# Substitutions in an antibody Fv against an acyl-CoA thioesterase

The target was an acyl-CoA thioesterase from Ignavibacteria, or possibly one domain of it. Enzymes of this kind hydrolyze the thioester bond of acyl-CoA.

Target sequence: MDTELTSLTPFEMIIPVEQEHIDQLNHVGNLIYVKWIQEAAINHWMTCAEPHLTETIAFVIARHEIDYKYSAKLGDTVVVKTWVGKTRKHLFERYTTIYRQSDSRVFVEALSLWCPIDIKTLSPMRPTEELISNWSVE

The binder was an antibody Fv with heavy-chain and light-chain variable domains.

Starting design: VH: QVQLQQPGAELVKPGASVKLSCKASGYPFILYDMNWVKQRPGQGLEWIGNIFPLYDFIHYNEKFKNKATLTVDTSSSTAYMQLSSLTSDDSAVYYCANGSIPFRYWGQGTLVTVSA VL: DIVMTQAAPSVPVTPGESVSISCRSSKSLLHTAGVNVLYWFLQRPGQSPQLLIYRASNRASGVPDRFSGSGSGTAFTLRISRVEAEDVGVYYCLQTFSLRYTFGAGTKLELK

Backbone model:
Amino acid sequence: MDTELTSLTPFEMIIPVEQEHIDQLNHVGNLIYVKWIQEAAINHWMTCAEPHLTETIAFVIARHEIDYKYSAKLGDTVVVKTWVGKTRKHLFERYTTIYRQSDSRVFVEALSLWCPIDIKTLSPMRPTEELISNWSVE
Amino acid sequence: QVQLQQPGAELVKPGASVKLSCKASGYPFILYDMNWVKQRPGQGLEWIGNIFPLYDFIHYNEKFKNKATLTVDTSSSTAYMQLSSLTSDDSAVYYCANGSIPFRYWGQGTLVTVSA
Amino acid sequence: DIVMTQAAPSVPVTPGESVSISCRSSKSLLHTAGVNVLYWFLQRPGQSPQLLIYRASNRASGVPDRFSGSGSGTAFTLRISRVEAEDVGVYYCLQTFSLRYTFGAGTKLELK
């Protein structure tokens, strides 16, 4: 019953595709996938991290690498699955896969690099040992 | 010291719109979501929706999707909720709430009265 | 949407007694990450709601230790030991497991 395992367990959000997600080509817009990637990451952090961490540390996006494999459409339900990777200097890797709930058709695969910032100063911070051990692998 | 400041009351006419404000101080506004909650007199709490300012995440209760519009002004650390096409059913107290633990901090509420 | 049920609309109590308030959800609130995403609030007469318990069992800062939360999955309990007059009000549970949050209907704690 180790609480550190909850931070390393993949986190999932389930999102029905609605009209507001749809672009002029009748597919989910590319920026909507970016929003979902970021939302899953923030929700994983805010749901699973201890209050002493979320009250002092925030994560902001530094980089997304996104492969758009297929298009989601109105009527689909997507699963946004996200999990942490390694650290790169002060940046934290995060992987995200977005897929259709009904048949597991993959729409998006992404790697994101997140930067920890000190909430008081709003400046990049050096990751603590606690943050690395609980929110990164290796 | 964390504070969420809301106006005490708004008197509005049926069919009009009203824009309610929630001014935050004492913590980093853009880093936590702001929730809005409705409570009719003598009734329970209803979640209306939330907005996360940094990345513009906005979610609505389906009941309020065509009634409420959530926005923020990050330069003034103020969240707004516009209620449109007001009817007597919209007469209620409206709270804002936020925090790193969601709903940790609550405003005092704005009493909206819809009357001819 | 996840339905939150507080079966008792009111619970009468005498000061000094202990009471329990129940909340049930239509879906499990135990996230695959191992966290129950369930919150408890007290709204005293004429006041804003006050957070009591977060993530099912953690007391918020400043909340007396006579308040405790327990439960997992679909069934949750708020226990108040040695009730005081200031504990009178309406108690609400809330889920944030889905992106569309829902409150229970509330349970009013009344003095006998």

Residues are numbered sequentially along each chain, not by an antibody numbering scheme. All structures and effects on binding described here were computed, not measured.

The site centered on a helical stretch of the target, from Lys35 to Glu55, flanked by strands and loops. The heavy chain lay against the target's Glu39, Ile42, Met46, Thr54 and Ile119, while the light chain covered its Phe11, Met13 and Thr47. Both reached the target's Pro51. Each variant was built on the best design so far, called the baseline, and compared with it.

## Heavy-chain L54I and S100R

With L54I and S100R on the heavy chain, predicted binding was flat against the baseline. In CDR-H2, Leu54 and its replacement both only grazed the target's Val60. In CDR-H3, Ser100 had rested on the target's Thr54. Arginine also reached the target's Met46 and Glu55 and hydrogen-bonded to the backbone of Thr54 and Ile57. Immobilizing such a flexible side chain may have offset the added contacts. Neither substitution was kept.

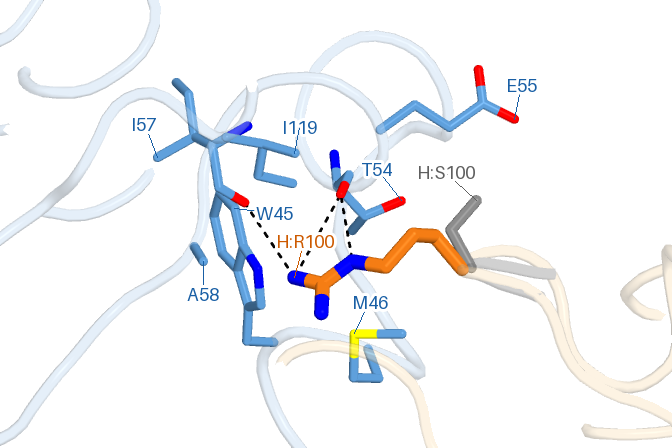
Heavy-chain S100R near the target's Met46, Thr54, Glu55 and Ile57, with the old side chain gray, the new one orange and target residues blue. These views use one predicted model apiece and draw its polar contacts as dashes; some don't hold up in repeat predictions, and the text doesn't count them.

## Heavy-chain D56E and light-chain V37L

Once heavy-chain D56E and light-chain V37L were introduced, the modelled interaction weakened. Asp56 in CDR-H2 had brushed the target's Lys35, whereas glutamate found no stable partner. In CDR-L1, leucine touched the target's Thr47 as lightly as Val37 had. New contacts appeared elsewhere, including a hydrogen bond from heavy-chain Ser100 to the target's Glu55, so the contacts did not readily explain the decline. Neither substitution could be singled out, and both were dropped.

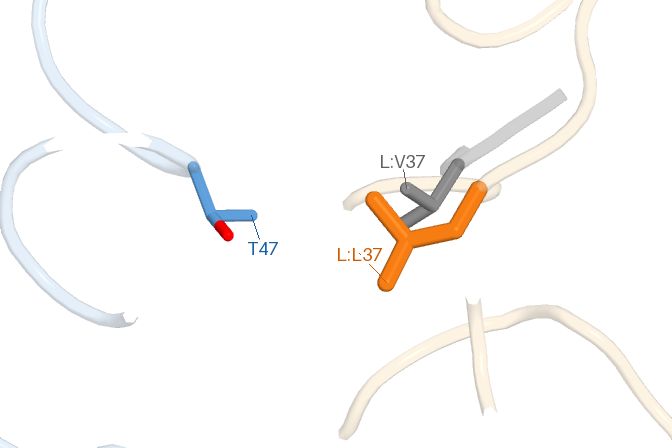
Light-chain V37L beside the target's Thr47.

## Heavy-chain P28L

With heavy-chain P28L, the Fv was predicted to bind much as before. Proline and leucine at this CDR-H1 position both packed against the target's Ile119, suggesting that either nonpolar side chain could cover that loop residue. Elsewhere, heavy-chain Ser100 gained a hydrogen bond to the target's Glu55, and light-chain His31 lost one to the backbone of the target's Glu12. Proline stayed.

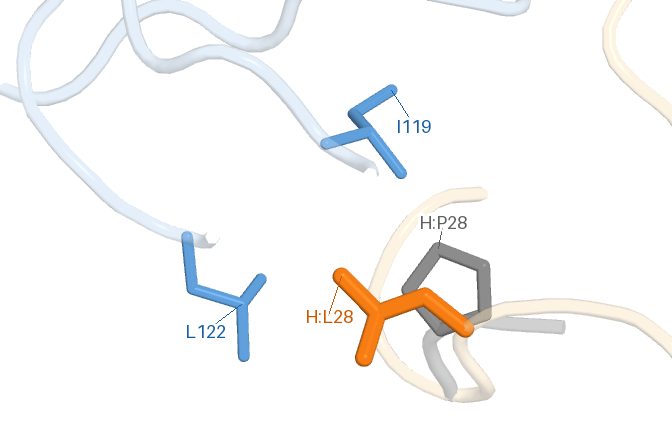
Heavy-chain P28L with the target's Ile119 and Leu122.

## Heavy-chain F57W

For heavy-chain F57W, affinity was expected to stay put. Phe57 in CDR-H2 lay across the target's helical Gln38, Glu39 and Ile42, and the larger tryptophan ring extended to Lys35 as well. Meanwhile, heavy-chain Tyr55 lost contact with the target's Trp114, and light-chain Leu99 with its Ile15. Phenylalanine apparently covered enough of this helix already, and it was retained.

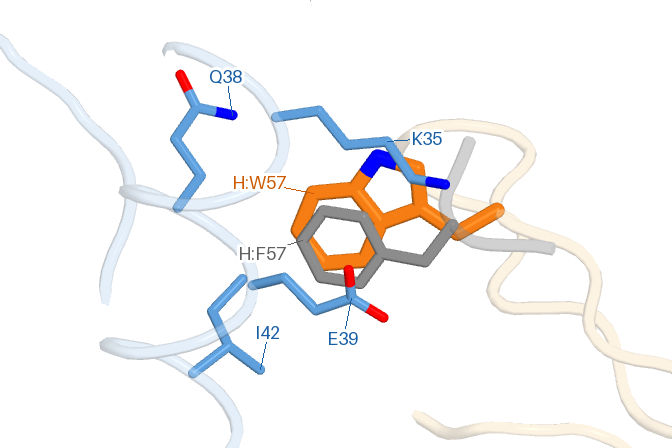
Heavy-chain F57W against the target's Lys35, Gln38, Glu39 and Ile42.

## Heavy-chain S100F and light-chain A33Y

The variant combining heavy-chain S100F and light-chain A33Y bound about the same in the prediction. Phe100 added the target's Pro51 and Glu55 to the Thr54 contact that serine had made. In CDR-L1, Ala33 had only skimmed the target, whereas tyrosine packed against its Thr9, Phe11, Thr47 and Cys48.

However, heavy-chain Leu31 gave up the target's Ile119 to heavy-chain Tyr32, and light-chain His31 lost its hydrogen bond to the target's Glu12. The added rings may have redistributed the packing without improving the fit. Neither was carried forward.

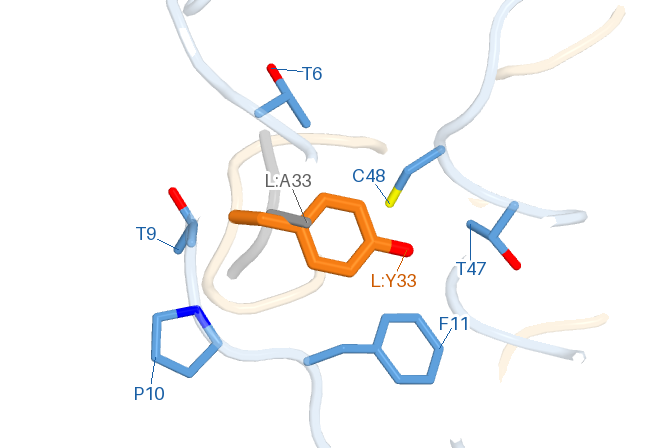
Light-chain A33Y among the target's Thr9, Phe11, Thr47 and Cys48.

## Heavy-chain Y55I

With Y55I on the heavy chain, predicted binding went down. Tyr55 in CDR-H2 had packed against the target's Gln38, Ile42, Ile61 and Trp114 and hydrogen-bonded to the Ile61 backbone. Isoleucine touched only the helix, at Gln38, Glu39 and Ile42, and neighboring heavy-chain Phe57 lost its contact with the target's Gln38.

Tyrosine carries a hydroxyl at the end of a long, flat side chain, and that combination of reach and hydrogen bonding was probably what isoleucine could not replace. The baseline kept Tyr55.

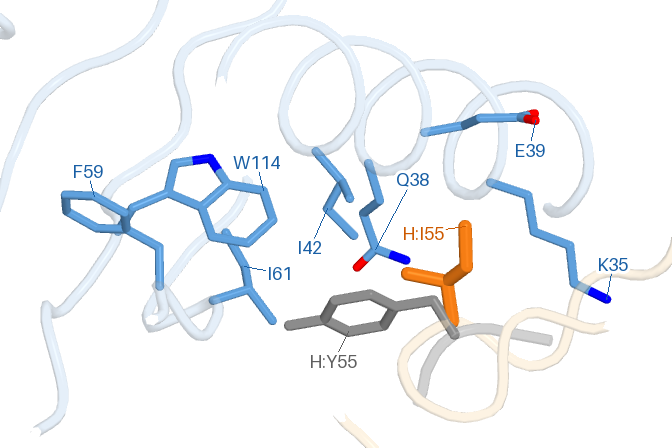
Heavy-chain Y55I with the target's Gln38, Glu39, Ile42, Ile61 and Trp114.

## Light-chain Y54V

Once light-chain Y54V was introduced, the computed interaction weakened. Tyr54, a framework residue, had packed against the target's Pro51, while valine made no lasting contact. Aromatic rings stack well on proline, and valine was probably too short to substitute. The change was discarded.

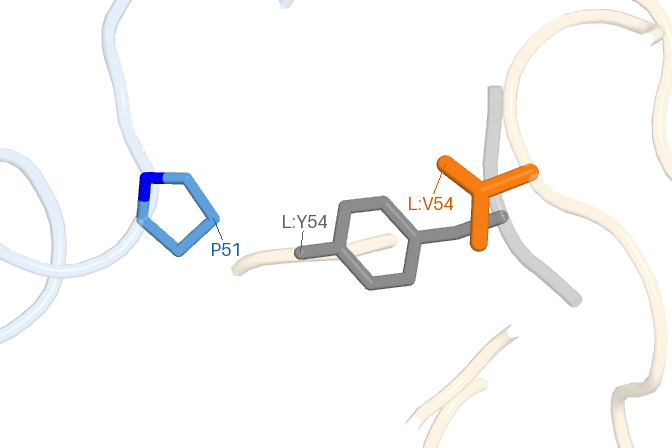
Light-chain Y54V near the target's Pro51.

## Heavy-chain I101V

With heavy-chain I101V, the Fv was expected to bind just as before. This CDR-H3 residue also met the target's Pro51, but here valine preserved the contact. Isoleucine's extra carbon therefore seemed dispensable, though removing it offered no advantage. The baseline was unchanged.

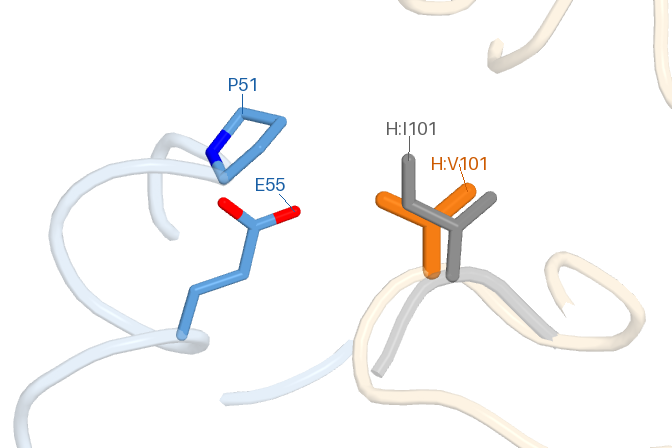
Heavy-chain I101V near the target's Pro51 and Glu55.

## Light-chain T32V and L99I

With T32V and L99I in the light chain, predicted affinity held steady. In CDR-L1, valine packed against the target's Glu12, which Thr32 had only brushed. In CDR-L3, Leu99 had covered the target's Met13 and Ile15, but isoleucine kept only Met13. The gain and loss could have cancelled, or both could have been unimportant. Neither substitution was adopted.

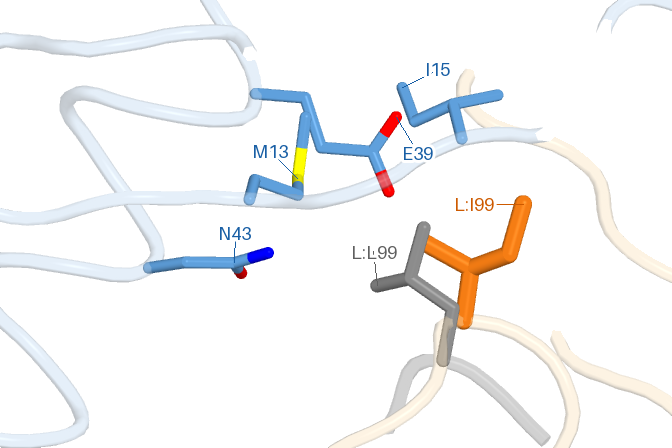
Light-chain L99I near the target's Met13 and Ile15.

## Light-chain A33S

The light-chain A33S variant was modelled as binding about the same. Alanine had made glancing contacts with the target's Thr6, Thr9, Phe11 and Cys48, and the serine variant formed a backbone hydrogen bond to Thr6. Such a bond to a loop may do little more than replace one with water. Serine was not kept.

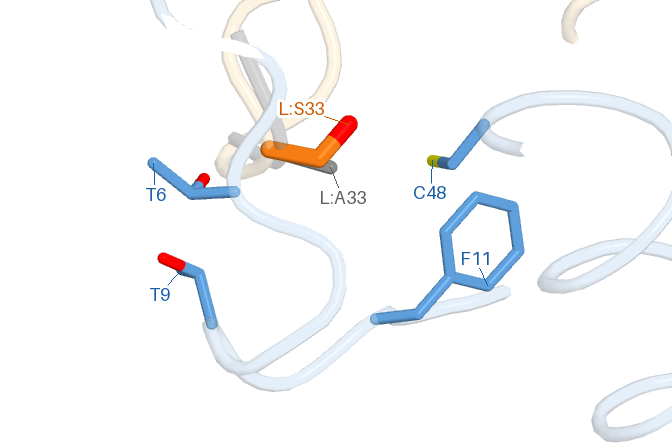
Light-chain A33S among the target's Thr6, Thr9, Phe11 and Cys48.

## Heavy-chain D56Q and light-chain G34Q

With heavy-chain D56Q and light-chain G34Q, computed binding was flat. Gln56 lost aspartate's faint contact with the target's Lys35, and Gln34 in CDR-L1 grazed the target's Thr6 just as glycine had. Heavy-chain Tyr55 again lost touch with the target's Trp114, suggesting that this contact alone did not account for the tyrosine's value. Neither glutamine was carried forward.

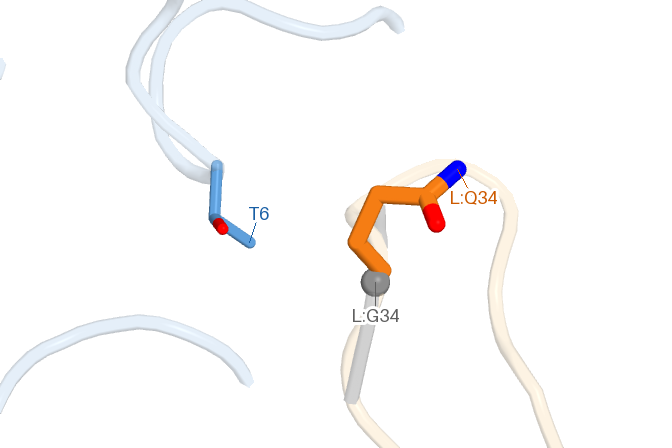
Light-chain G34Q beside the target's Thr6.

## Heavy-chain L31F

Once heavy-chain L31F was introduced, the predicted interaction strengthened. Leu31 in CDR-H1 had packed against the target's Ala58 and Ile119. Phenylalanine kept both contacts and reached the target's Leu122 too. All these partners are nonpolar, so the broader ring probably buried more of a hydrophobic patch. This variant became the baseline.

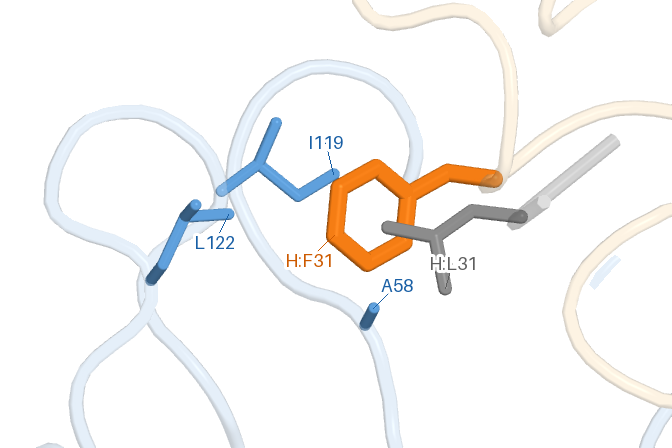
Heavy-chain L31F against the target's Ala58, Ile119 and Leu122.

## Light-chain A33P and V37S

With light-chain A33P and V37S added to that baseline, the Fv was predicted to bind more tightly. Proline turned alanine's glancing contacts into packing against the target's Thr6, Thr9, Phe11 and Cys48. Ser37, like valine before it, hardly touched the target's Thr47.

Nearby, light-chain His31 gained contact with the target's Thr47 while losing its hydrogen bond to Glu12, and light-chain Val35 settled against the target's Cys48. Proline restricts the backbone and may have held CDR-L1 in a closely fitting shape, but the smaller serine could also have let the loop settle. Neither was tested alone, and both entered the baseline.

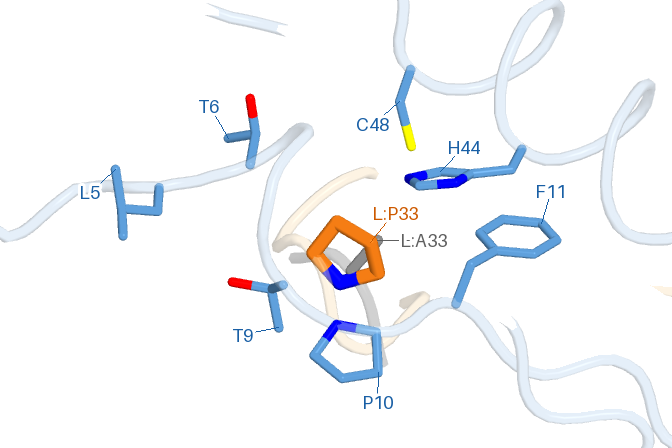
Light-chain A33P among the target's Thr6, Thr9, Phe11 and Cys48.

## Light-chain L99N

For light-chain L99N, affinity was expected to stay where it was. Leucine had packed against the target's Met13 and Ile15, whereas polar asparagine made no persistent contact. Together with the earlier isoleucine variant, this suggested that the patch contributed little. Leu99 remained.

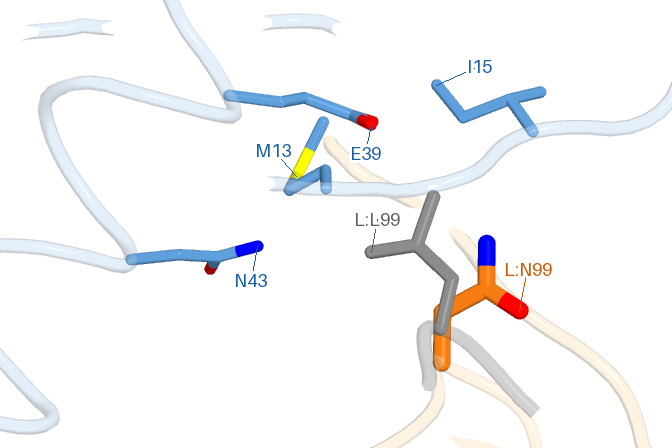
Light-chain L99N near the target's Met13 and Ile15.

## Heavy-chain Y32G

The heavy-chain Y32G variant bound about the same in the prediction. Tyr32 in CDR-H1 had packed against the target's Met46 and Thr54 and hydrogen-bonded to the Thr54 backbone. Glycine retained none of this, so the contacts did not explain the tolerance. The baseline kept tyrosine.

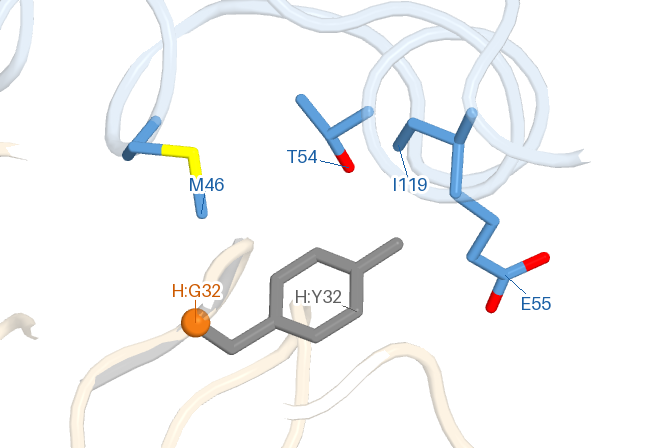
Heavy-chain Y32G near the target's Met46 and Thr54.

## The resulting design

The best design carried heavy-chain L31F and light-chain A33P and V37S. It was predicted to bind far better than the starting Fv, with a confidently modelled interface.

Final design: VH: QVQLQQPGAELVKPGASVKLSCKASGYPFIFYDMNWVKQRPGQGLEWIGNIFPLYDFIHYNEKFKNKATLTVDTSSSTAYMQLSSLTSDDSAVYYCANGSIPFRYWGQGTLVTVSA VL: DIVMTQAAPSVPVTPGESVSISCRSSKSLLHTPGVNSLYWFLQRPGQSPQLLIYRASNRASGVPDRFSGSGSGTAFTLRISRVEAEDVGVYYCLQTFSLRYTFGAGTKLELK

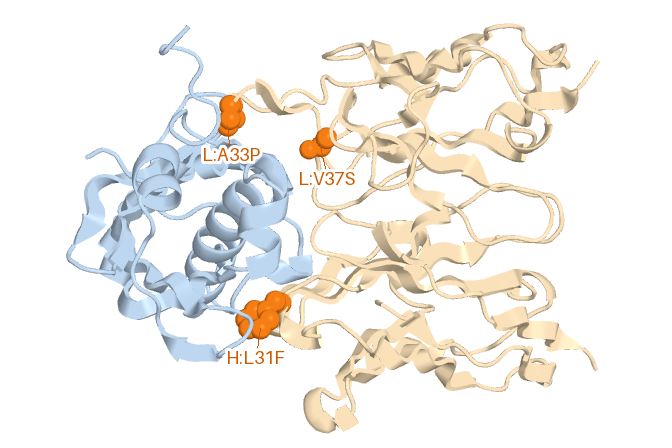
The whole final complex, with the target pale blue, the binder pale orange and side chains that differ from the start shown as orange spheres.

## What this target wants from a binder

The predictions favored aromatic side chains at three positions. Heavy-chain Phe31 covered the target's Ala58, Ile119 and Leu122, and light-chain Tyr54 rested on its Pro51. Heavy-chain Tyr55 packed against the target's Ile42 and hydrogen-bonded to its backbone, at Phe59 in the final model. In CDR-L1, the favored combination was Pro33, fitted against the target's Phe11 and Cys48, with a small Ser37.

Several polar contacts were present at both start and finish but were never tested by substitution. Heavy-chain His59 hydrogen-bonded to the target's Glu39, light-chain Arg55 to the backbone of its Met46, Thr47 and Ala49, and light-chain Arg100 formed a salt bridge with its Glu18.

The predictions argued against replacing heavy-chain Tyr55 or light-chain Tyr54 with shorter aliphatic residues, and against pairing heavy-chain D56E with light-chain V37L. Variants with extra bulk at heavy-chain positions 57 or 100 gained contacts but no predicted affinity, while heavy-chain Tyr32 and light-chain Leu99 could each lose their contacts without evident cost. Added size was most clearly rewarded where it extended packing across a hydrophobic patch of the target.